The target is holo-[acyl-carrier-protein] synthase from Metschnikowia.

Target sequence: MSMVKAIGVDMVKILRITRILQSTHRDRFLSKVLHKKELEVLARSNPERVLQFVAGSWAAKEAVFKTLDRKDQLRFQFRDWYRYNIEGKPNISRVDSFSSDQFLLSISHDGDHLITTVLRLE

Starting antibody Fv, with heavy and light chains each numbered sequentially: VH: QVQLQESGAEVMKPGASVKISCKATGYKFIMYEIEWMKQRPGGGLEYIGEIEPLVGLPYYNEKFKGKATFTADTSSNTAYMQLSSLTSEDSAVYYCARDDHGLDYWGQGTTLTVSS VL: DIELTQSPATLSVTPGDSVSLSCRASQSVGSDLHWYQQKSHEPPRLLIKYASTLESGIPSRFSGSGSGTDFTLSINSVETEDFGMYFCGQDKTLPITFGGGTKLEIK

The two are predicted to dock like this:
């Protein structure tokens, strides 16, 4: 029934995110990358959860970007997308999307790197 | 179609400053760090540092702290490196490169000659 | 800083020979070791990332192996276009560091 429209893969070196979160640029980065719903979740999280969530969200949103048509890539902003879970499975969506496309998300990491895969279904 | 275009060759006097540009096209500029390298004639590659372009966070190799300054302009998709207090030791080719788990795209290089 | 030691410094060969270039790290870099080729008057070109993954557009005669501290770049049946400098580089930790290079030259 649903057709695979695109696949996006991204890998992030966790050190990149760690350096930013430990810098004076932390809050500006979070506000540019995270949706307000994601920021609300992080407000009560410990530092380790914040790091894993931010790294995962960054990589997921880069992977989403790679599934988008050129027009949507030109308008892309990280904070327009949010990552959430349905029954323990990660998902990602854009608020106010005109499209009914679904974006399936998988995340894996080994302490140094985090990889995400996004399948775009229509 | 990813391309990094550096500014042209420079001839400078000792004590001056120079600003080298690196304009990115063909990809989303804010998603990848830009790394800067120095190479003297017949020499190996030296890492100067990097800039994270979304928020402008730099990293400097200790050897180049005080020598190099990085900035990025997201409206023009351009990274900049300024070298200050130039000496003959700064005469080299300077490269910018995109960091995507390895330096997958490099600028063409900017030759800097510092002479009196 | 992680020091990368490349050997040999120069490798003189005849086209058609097969060769191996060595890169040794002063401490483990896992698989975060990449190989670059540089021809005269050109910027470096990424050949192999993550020790063994061939970059798109690179001929299959190139291969990489190793992990941790000892890494090898192999070229099966060297072609005339392969002569030039070869560098290894690590990005496990900052600062990024490069080996001193191996010059592959015609005998």
């Amino acid at each position: 029934m649903s057709m695979v429209k695109a696949i996006g893969v991204d890998m992030v070196k966790i050190l990149r995110i760690t350096r930013i979160l430990q810098s004076t640029h932390r809050d500006r980065f979070l506000s540019k990358v995270l949706h307000k719903k994601e920021l609300e979740v992080l407000a009560r999280s410990n530092p380790e959860r914040v790091l894993q969530f931010v790294a995962g969200s960054w990589a997921a949103k880069e992977a989403v970007f790679k599934t988008l048509d050129r027009k949507d890539q030109l308008r892309f902003q990280f904070r327009d997308w949010y990552r959430y879970n349905i029954e323990g499975k990660p998902n990602i969506s854009r608020v106010d999307s005109f499209s009914s496309d679904q974006f399936l998300l998988s995340i894996s990491h080994d302490g140094d790197h985090l990889i995400t895969t996004v399948l775009r279904l229509e | 179609q990813v391309q990094l275009q550096e500014s042209g060759a420079e001839v400078m006097k000792p004590g001056a400053s120079v600003k080298i540009s690196c304009k990115a096209t063909g990809y989303k500029f804010i998603m990848y760090e830009i790394e800067w390298m120095k190479q003297r004639p017949g020499g190996g590659l030296e890492y100067i540092g990097e800039i994270e372009p979304l928020v402008g966070l730099p990293y400097y190799n200790e050897k180049f702290k005080g020598k190099a300054t990085f900035t990025a302009d997201t409206s023009s998709n351009t990274a900049y490196m300024q070298l200050s207090s130039l000496t003959s030791e700064d005469s080299a080719v300077y490269y910018c490169a995109r960091d995507d788990h390895g330096l997958d795209y490099w600028g063409q290089g900017t030759t800097l000659t510092v002479s009196s | 800083d992680i020091e990368l030691t490349q050997s040999p410094a120069t490798l003189s060969v005849t086209p058609g020979d097969s060769v191996s270039l060595s890169c040794r790290a002063s401490q483990s870099v896992g698989s975060d070791l990449h190989w670059y080729q540089q021809k005269s008057h050109e910027p470096p070109r990424l050949l192999i990332k993550y020790a063994s993954t061939l970059e798109s557009g690179i001929p299959s005669r190139f291969s990489g192996s190793g992990s941790g501290t000892d890494f090898t770049l192999s070229i099966n049946s060297v072609e005339t276009e392969d002569f030039g400098m070869y560098f290894c580089g690590q990005d496990k930790t900052l600062p990024i560091t490069f080996g001193g290079g191996t010059k592959l030259e015609i005998k």

All structures and binding outcomes here are computational predictions, and none has been tested by experiment.

## Mutant 1

Heavy L54D + light D32Y makes predicted binding much weaker than in the starting design. Heavy L54, in CDR-H2, packs against target F29, K32 and W58 and forms a backbone hydrogen bond with K32. The mutant binds in a different modelled pose, with heavy D54 forming salt bridges to target R16 and R19. Light D32, in CDR-L1, only grazes target H113, and the tyrosine finds no consistent partner. Putting a charge where leucine meets two aromatic rings is a likely cause of the loss, although neither substitution is tested alone. Both are discarded.

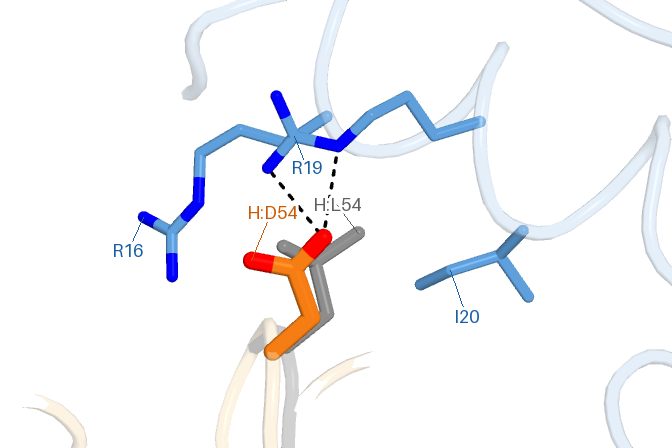
Heavy L54D near target R16, R19 and I20, with the old binder laid onto the new pose, the old side chain in gray, the new one in orange and target residues in blue. Here and below, any dashes link polar atoms that lie close in one sampled model; the text goes by what most predictions agree on, which may be fewer bonds.

## Mutant 2

With heavy P58T, predicted binding is about the same as in the starting design. This CDR-H2 proline makes a backbone hydrogen bond to target R19, whereas threonine has no stable contact, and neighboring heavy L57 loses its packing against target S23. Neither contact appears essential, and proline is retained.

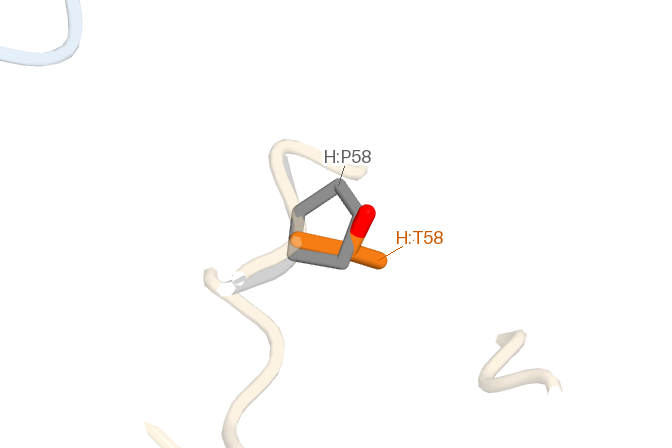
Heavy P58T, with no target residue close enough to be drawn.

## Mutant 3

Heavy M31F + E33Q, both in CDR-H1, gives stronger predicted binding than the starting design. Heavy F31 keeps the methionine's backbone hydrogen bond to target R16 and its packing against E62, F65, F76 and F78. A rigid aromatic ring may fit among these three phenylalanines better than a flexible methionine does. Heavy Q33 still packs against target R16, with a hydrogen bond replacing the salt bridge. Elsewhere, light D32 now lies near the like charge of target D112. The gain cannot be assigned to either substitution alone, and the pair becomes the best design so far.

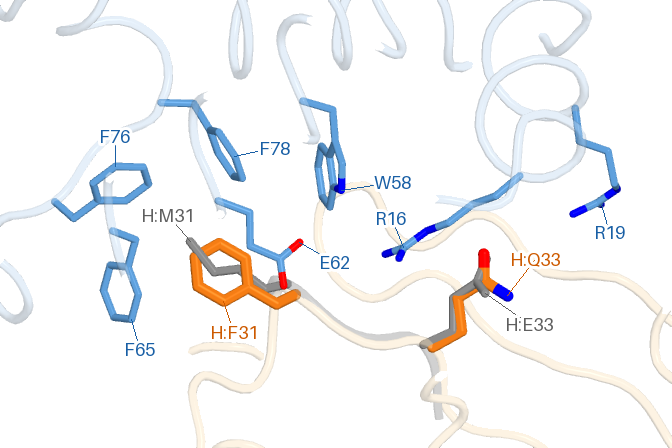
Heavy M31F + E33Q with target R16, R19, W58, E62, F65, F76 and F78.

## Mutant 4

Heavy F31W + E52R leaves predicted binding much weaker than in the best design so far. The mutant cannot be placed reliably on the target, so its contacts are unknown. Before the change, heavy E52 in CDR-H2 forms a salt bridge with target R16 and packs against I20. Arginine would turn that attraction into repulsion, while tryptophan may be too large for the site that heavy F31 fills. Either could be responsible, and neither is kept.

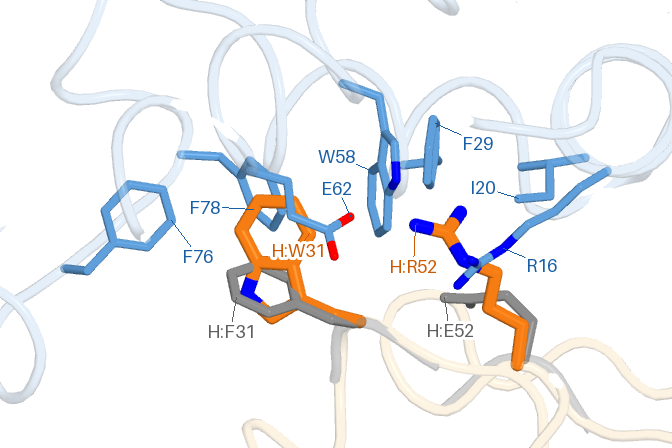
Heavy F31W + E52R laid onto the earlier design's pose, with target R16, I20, F29, W58, E62, F76 and F78.

## Mutant 5

Light D91S + K92I, in CDR-L3, has little effect on predicted binding. Light S91 keeps the backbone hydrogen bond to target K13 and exchanges the salt bridge for another hydrogen bond. Light I92 packs against target D112, with which the lysine forms a salt bridge. Meanwhile, light D32 shifts away from D112 and pairs with K13, which may offset the two lost charge pairs. Heavy Q33 also loses its hydrogen bond to target R16. The substitutions are not carried forward.

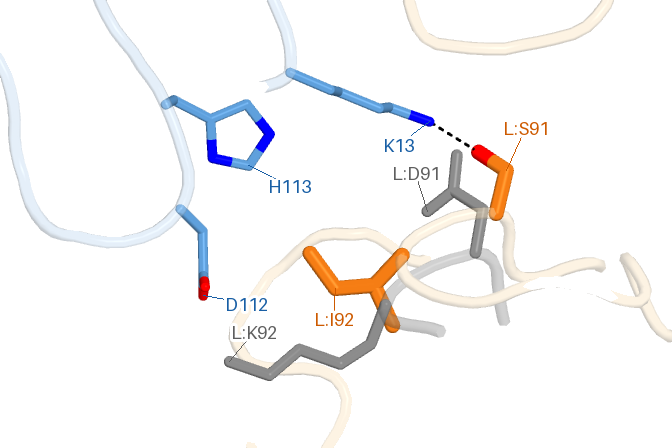
Light D91S + K92I with target K13, D112 and H113.

## Mutant 6

Predicted binding for heavy G56S + L57D is similar to that of the best design so far. Heavy position 56 makes only marginal contact with target H25 as either glycine or serine. Heavy L57 packs against target R19, I20, S23 and H25, while D57 forms a salt bridge with R19 and hydrogen bonds with S23 and H25, still packing on the histidine. Light L94 loses contact with target R19. Polar bonds seem able to replace packing at this largely polar patch, but without net benefit, so the pair is set aside.

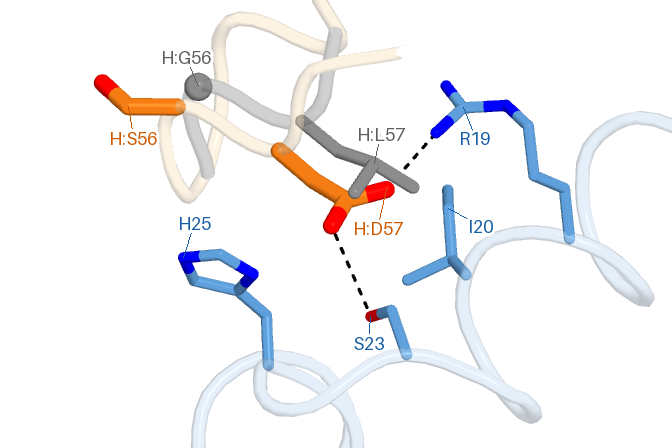
Heavy G56S + L57D with target R19, I20, S23 and H25.

## Mutant 7

Heavy G56D alone makes predicted binding stronger. The contacts do not explain this: aspartate, like glycine, only brushes target H25, and heavy Q33 loses its hydrogen bond to target R16. The added negative charge may suit a surface carrying target R19, R28 and K32, or the side chain may restrict the flexibility of CDR-H2. This mutant is now the best design so far.

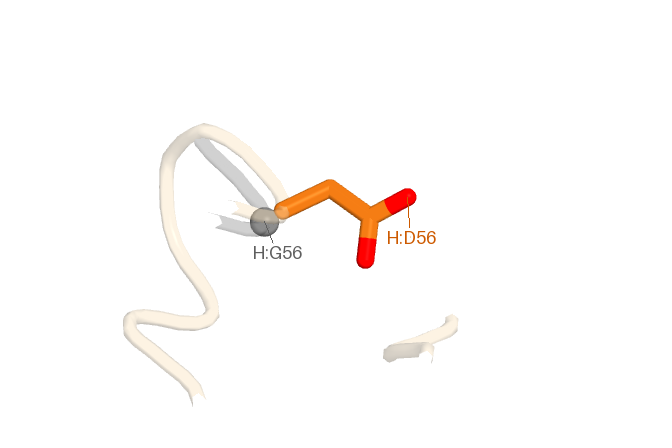
Heavy G56D, with no target residue near enough to be drawn.

## Mutant 8

Heavy L57R + light K92M leaves predicted binding essentially unchanged. Heavy R57 retains the leucine's packing against target I20, S23 and H25, reaches R19 and adds a hydrogen bond to S23. Its long aliphatic stem plausibly stands in for leucine. Light M92 gives up the salt bridge to target D112 and sits loosely near K13, L15 and R19, while light D32 again pairs with K13. Neither substitution is adopted.

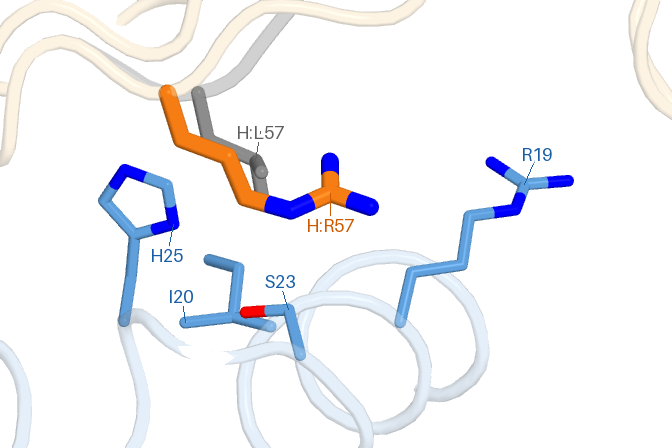
Heavy L57R with target R19, I20, S23 and H25.

## Mutant 9

For heavy E50Y + Y59E, predicted binding is stronger than in the best design so far. These CDR-H2 substitutions swap an acid and an aromatic residue near target R19. Heavy E50 forms a salt bridge with that arginine and Y59 packs against it, whereas Y50 hardly reaches it and E59 has no persistent contact. The one new interaction is a salt bridge between light D32 and target K13, but this also appears in mutants 5 and 8 without a gain. The contacts therefore leave the improvement unexplained. Both substitutions are carried forward.

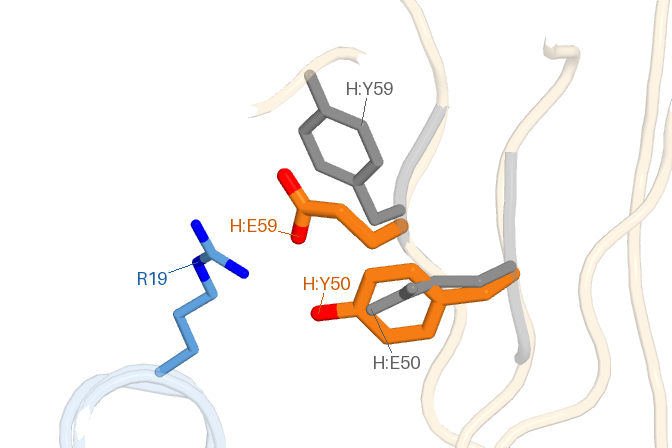
Heavy E50Y + Y59E with target R19.

## Mutant 10

Heavy D56G + L57I results in weaker predicted binding. Glycine loses the aspartate's slight contact with target R28, and heavy I57 packs against target I20 and H25 but not S23. The rest of the loop adjusts: heavy L54 loses its backbone hydrogen bond to target K32, and heavy V55 trades contact with H25 for K32. Undoing the substitution that helps in mutant 7 probably contributes, and isoleucine's branching next to the backbone may add to the cost. Heavy D56 and L57 stay.

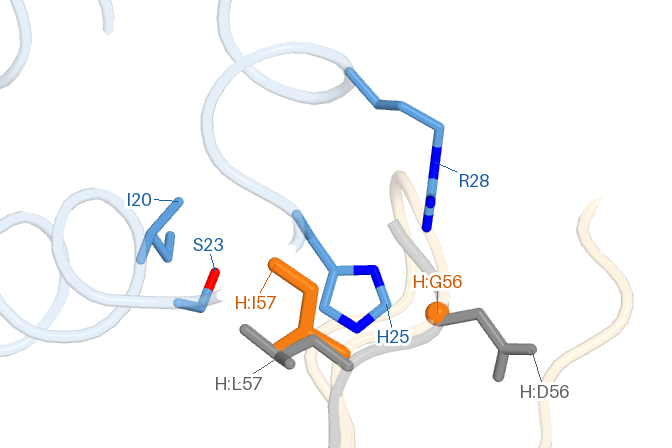
Heavy D56G + L57I with target I20, S23, H25 and R28.

## Mutant 11

Predicted binding is weaker with heavy V55P. Valine, in CDR-H2, packs against target H25, R28 and F29. Proline preserves the backbone hydrogen bond to R28 but packs only against F29, and new packing between heavy E52 and target R16 does not make up the difference. The ring probably covers this patch less well and may constrain the loop unfavorably. Valine is retained.

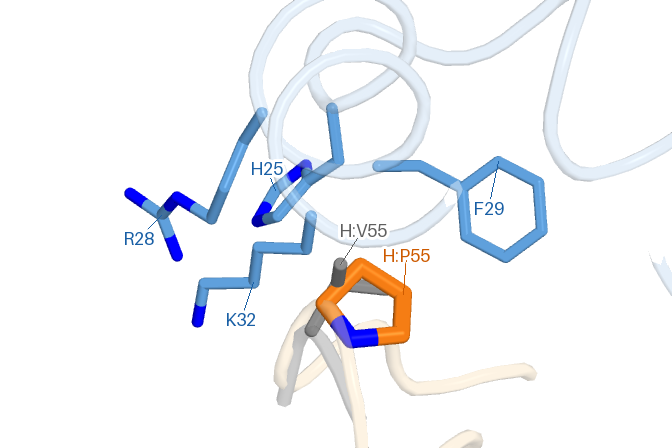
Heavy V55P with target H25, R28, F29 and K32.

## Mutant 12

Heavy Q33R produces no appreciable change in predicted binding. Arginine packs against target R16 as glutamine does, although it brings two positive charges together. Heavy E52 gains packing against R16 and heavy E59 forms a salt bridge with target R19, which may balance the repulsion. Heavy position 33 thus appears tolerant of charge, and glutamine stays in place.

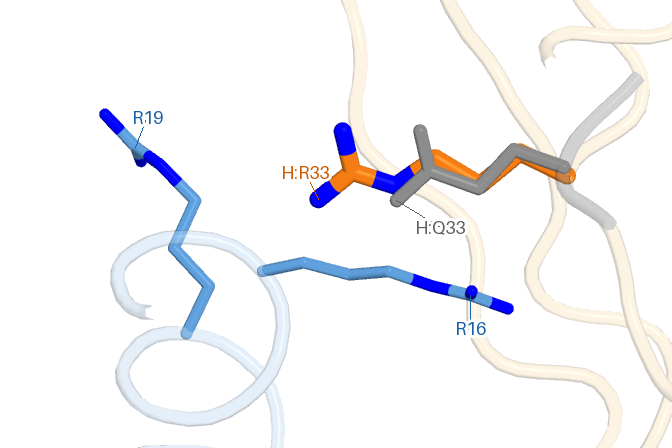
Heavy Q33R with target R16 and R19.

## Mutant 13

With heavy L57V + light L94I, predicted binding is weaker than in the best design so far. The shorter heavy V57 loses target I20 and S23 and keeps only H25, which heavy V55 no longer packs against. Light I94, in CDR-L3, contacts target R19 just as leucine does, and heavy E59 gains a salt bridge to R19. The lost contacts point to heavy position 57, where isoleucine also accompanies a decline, but neither substitution is isolated. The pair is discarded.

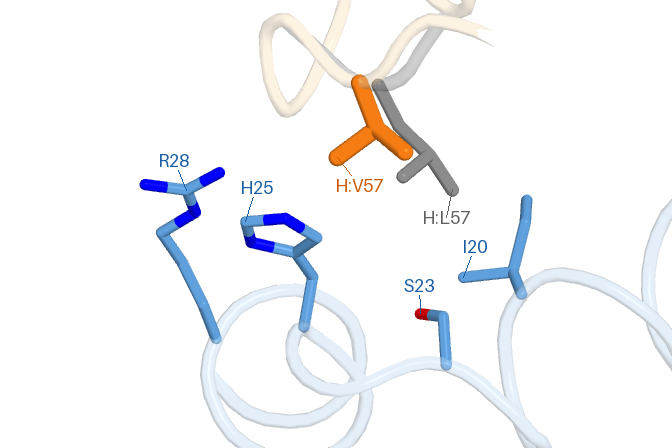
Heavy L57V with target I20, S23, H25 and R28.

## Mutant 14

Heavy F31Y + light D91A makes predicted binding much weaker. Heavy Y31 retains all of the phenylalanine's contacts, but adjacent heavy I30 loses target F78, while heavy E52 gains packing against target R16. Light A91 keeps the backbone hydrogen bond to target K13 and loses the salt bridge. The tyrosine hydroxyl may be poorly accommodated among the target's aromatic rings, and alanine, unlike the serine in mutant 5, offers K13 no polar side chain. Their contributions cannot be separated, and neither is kept.

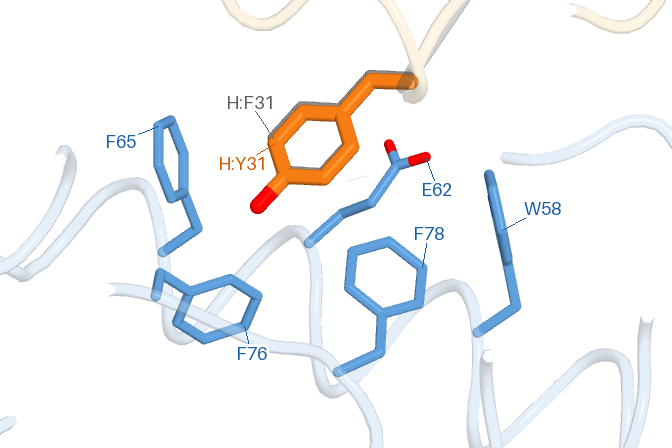
Heavy F31Y with target W58, E62, F65, F76 and F78.

## Final design and target preferences

The best design overall is mutant 9, carrying heavy M31F + E33Q + E50Y + G56D + Y59E with the light chain unchanged. Its interface is modelled with confidence, and its predicted binding is much stronger than that of the starting design.

Final sequence: VH: QVQLQESGAEVMKPGASVKISCKATGYKFIFYQIEWMKQRPGGGLEYIGYIEPLVDLPEYNEKFKGKATFTADTSSNTAYMQLSSLTSEDSAVYYCARDDHGLDYWGQGTTLTVSS VL: DIELTQSPATLSVTPGDSVSLSCRASQSVGSDLHWYQQKSHEPPRLLIKYASTLESGIPSRFSGSGSGTDFTLSINSVETEDFGMYFCGQDKTLPITFGGGTKLEIK

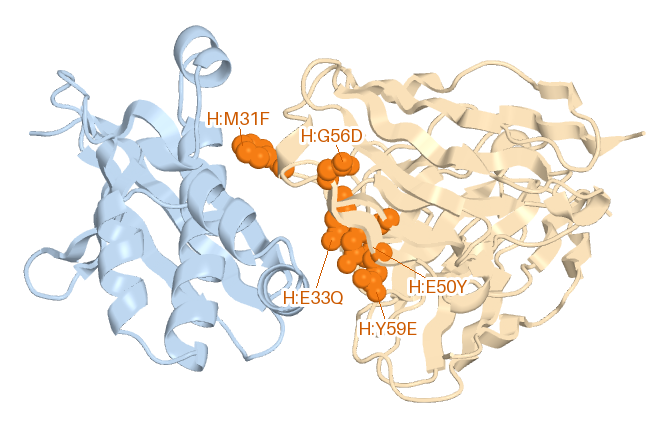
The final complex, with the target in pale blue, the binder in pale orange and side chains that differ from the start as orange spheres.

The predictions favor hydrophobic side chains at two aromatic patches. Heavy F31, supported by K28 and I30, covers target F65, F76 and F78, while heavy L54 and V55 cover the region around target F29 and W58. Beside them, heavy L57 meets target I20, S23 and H25, where aspartate and arginine also appear tolerated.

Around these patches, the favored design pairs heavy E52 with target R16, light D32 and D91 with target K13, and light K92 with target D112, although the last pair seems replaceable. Heavy H101 and light Y50 contact target M11 and its neighbors V12 and H113, but are never varied. Heavy D56 and the Y50/E59 pair are favored despite little direct contact, and the original salt bridges from heavy positions 33 and 50 appear dispensable.

The predictions argue most directly against proline at heavy 55. On the evidence of paired substitutions, they also disfavor tryptophan or tyrosine at heavy 31, arginine at heavy 52, aspartate at heavy 54, valine or isoleucine at heavy 57, and alanine at light 91.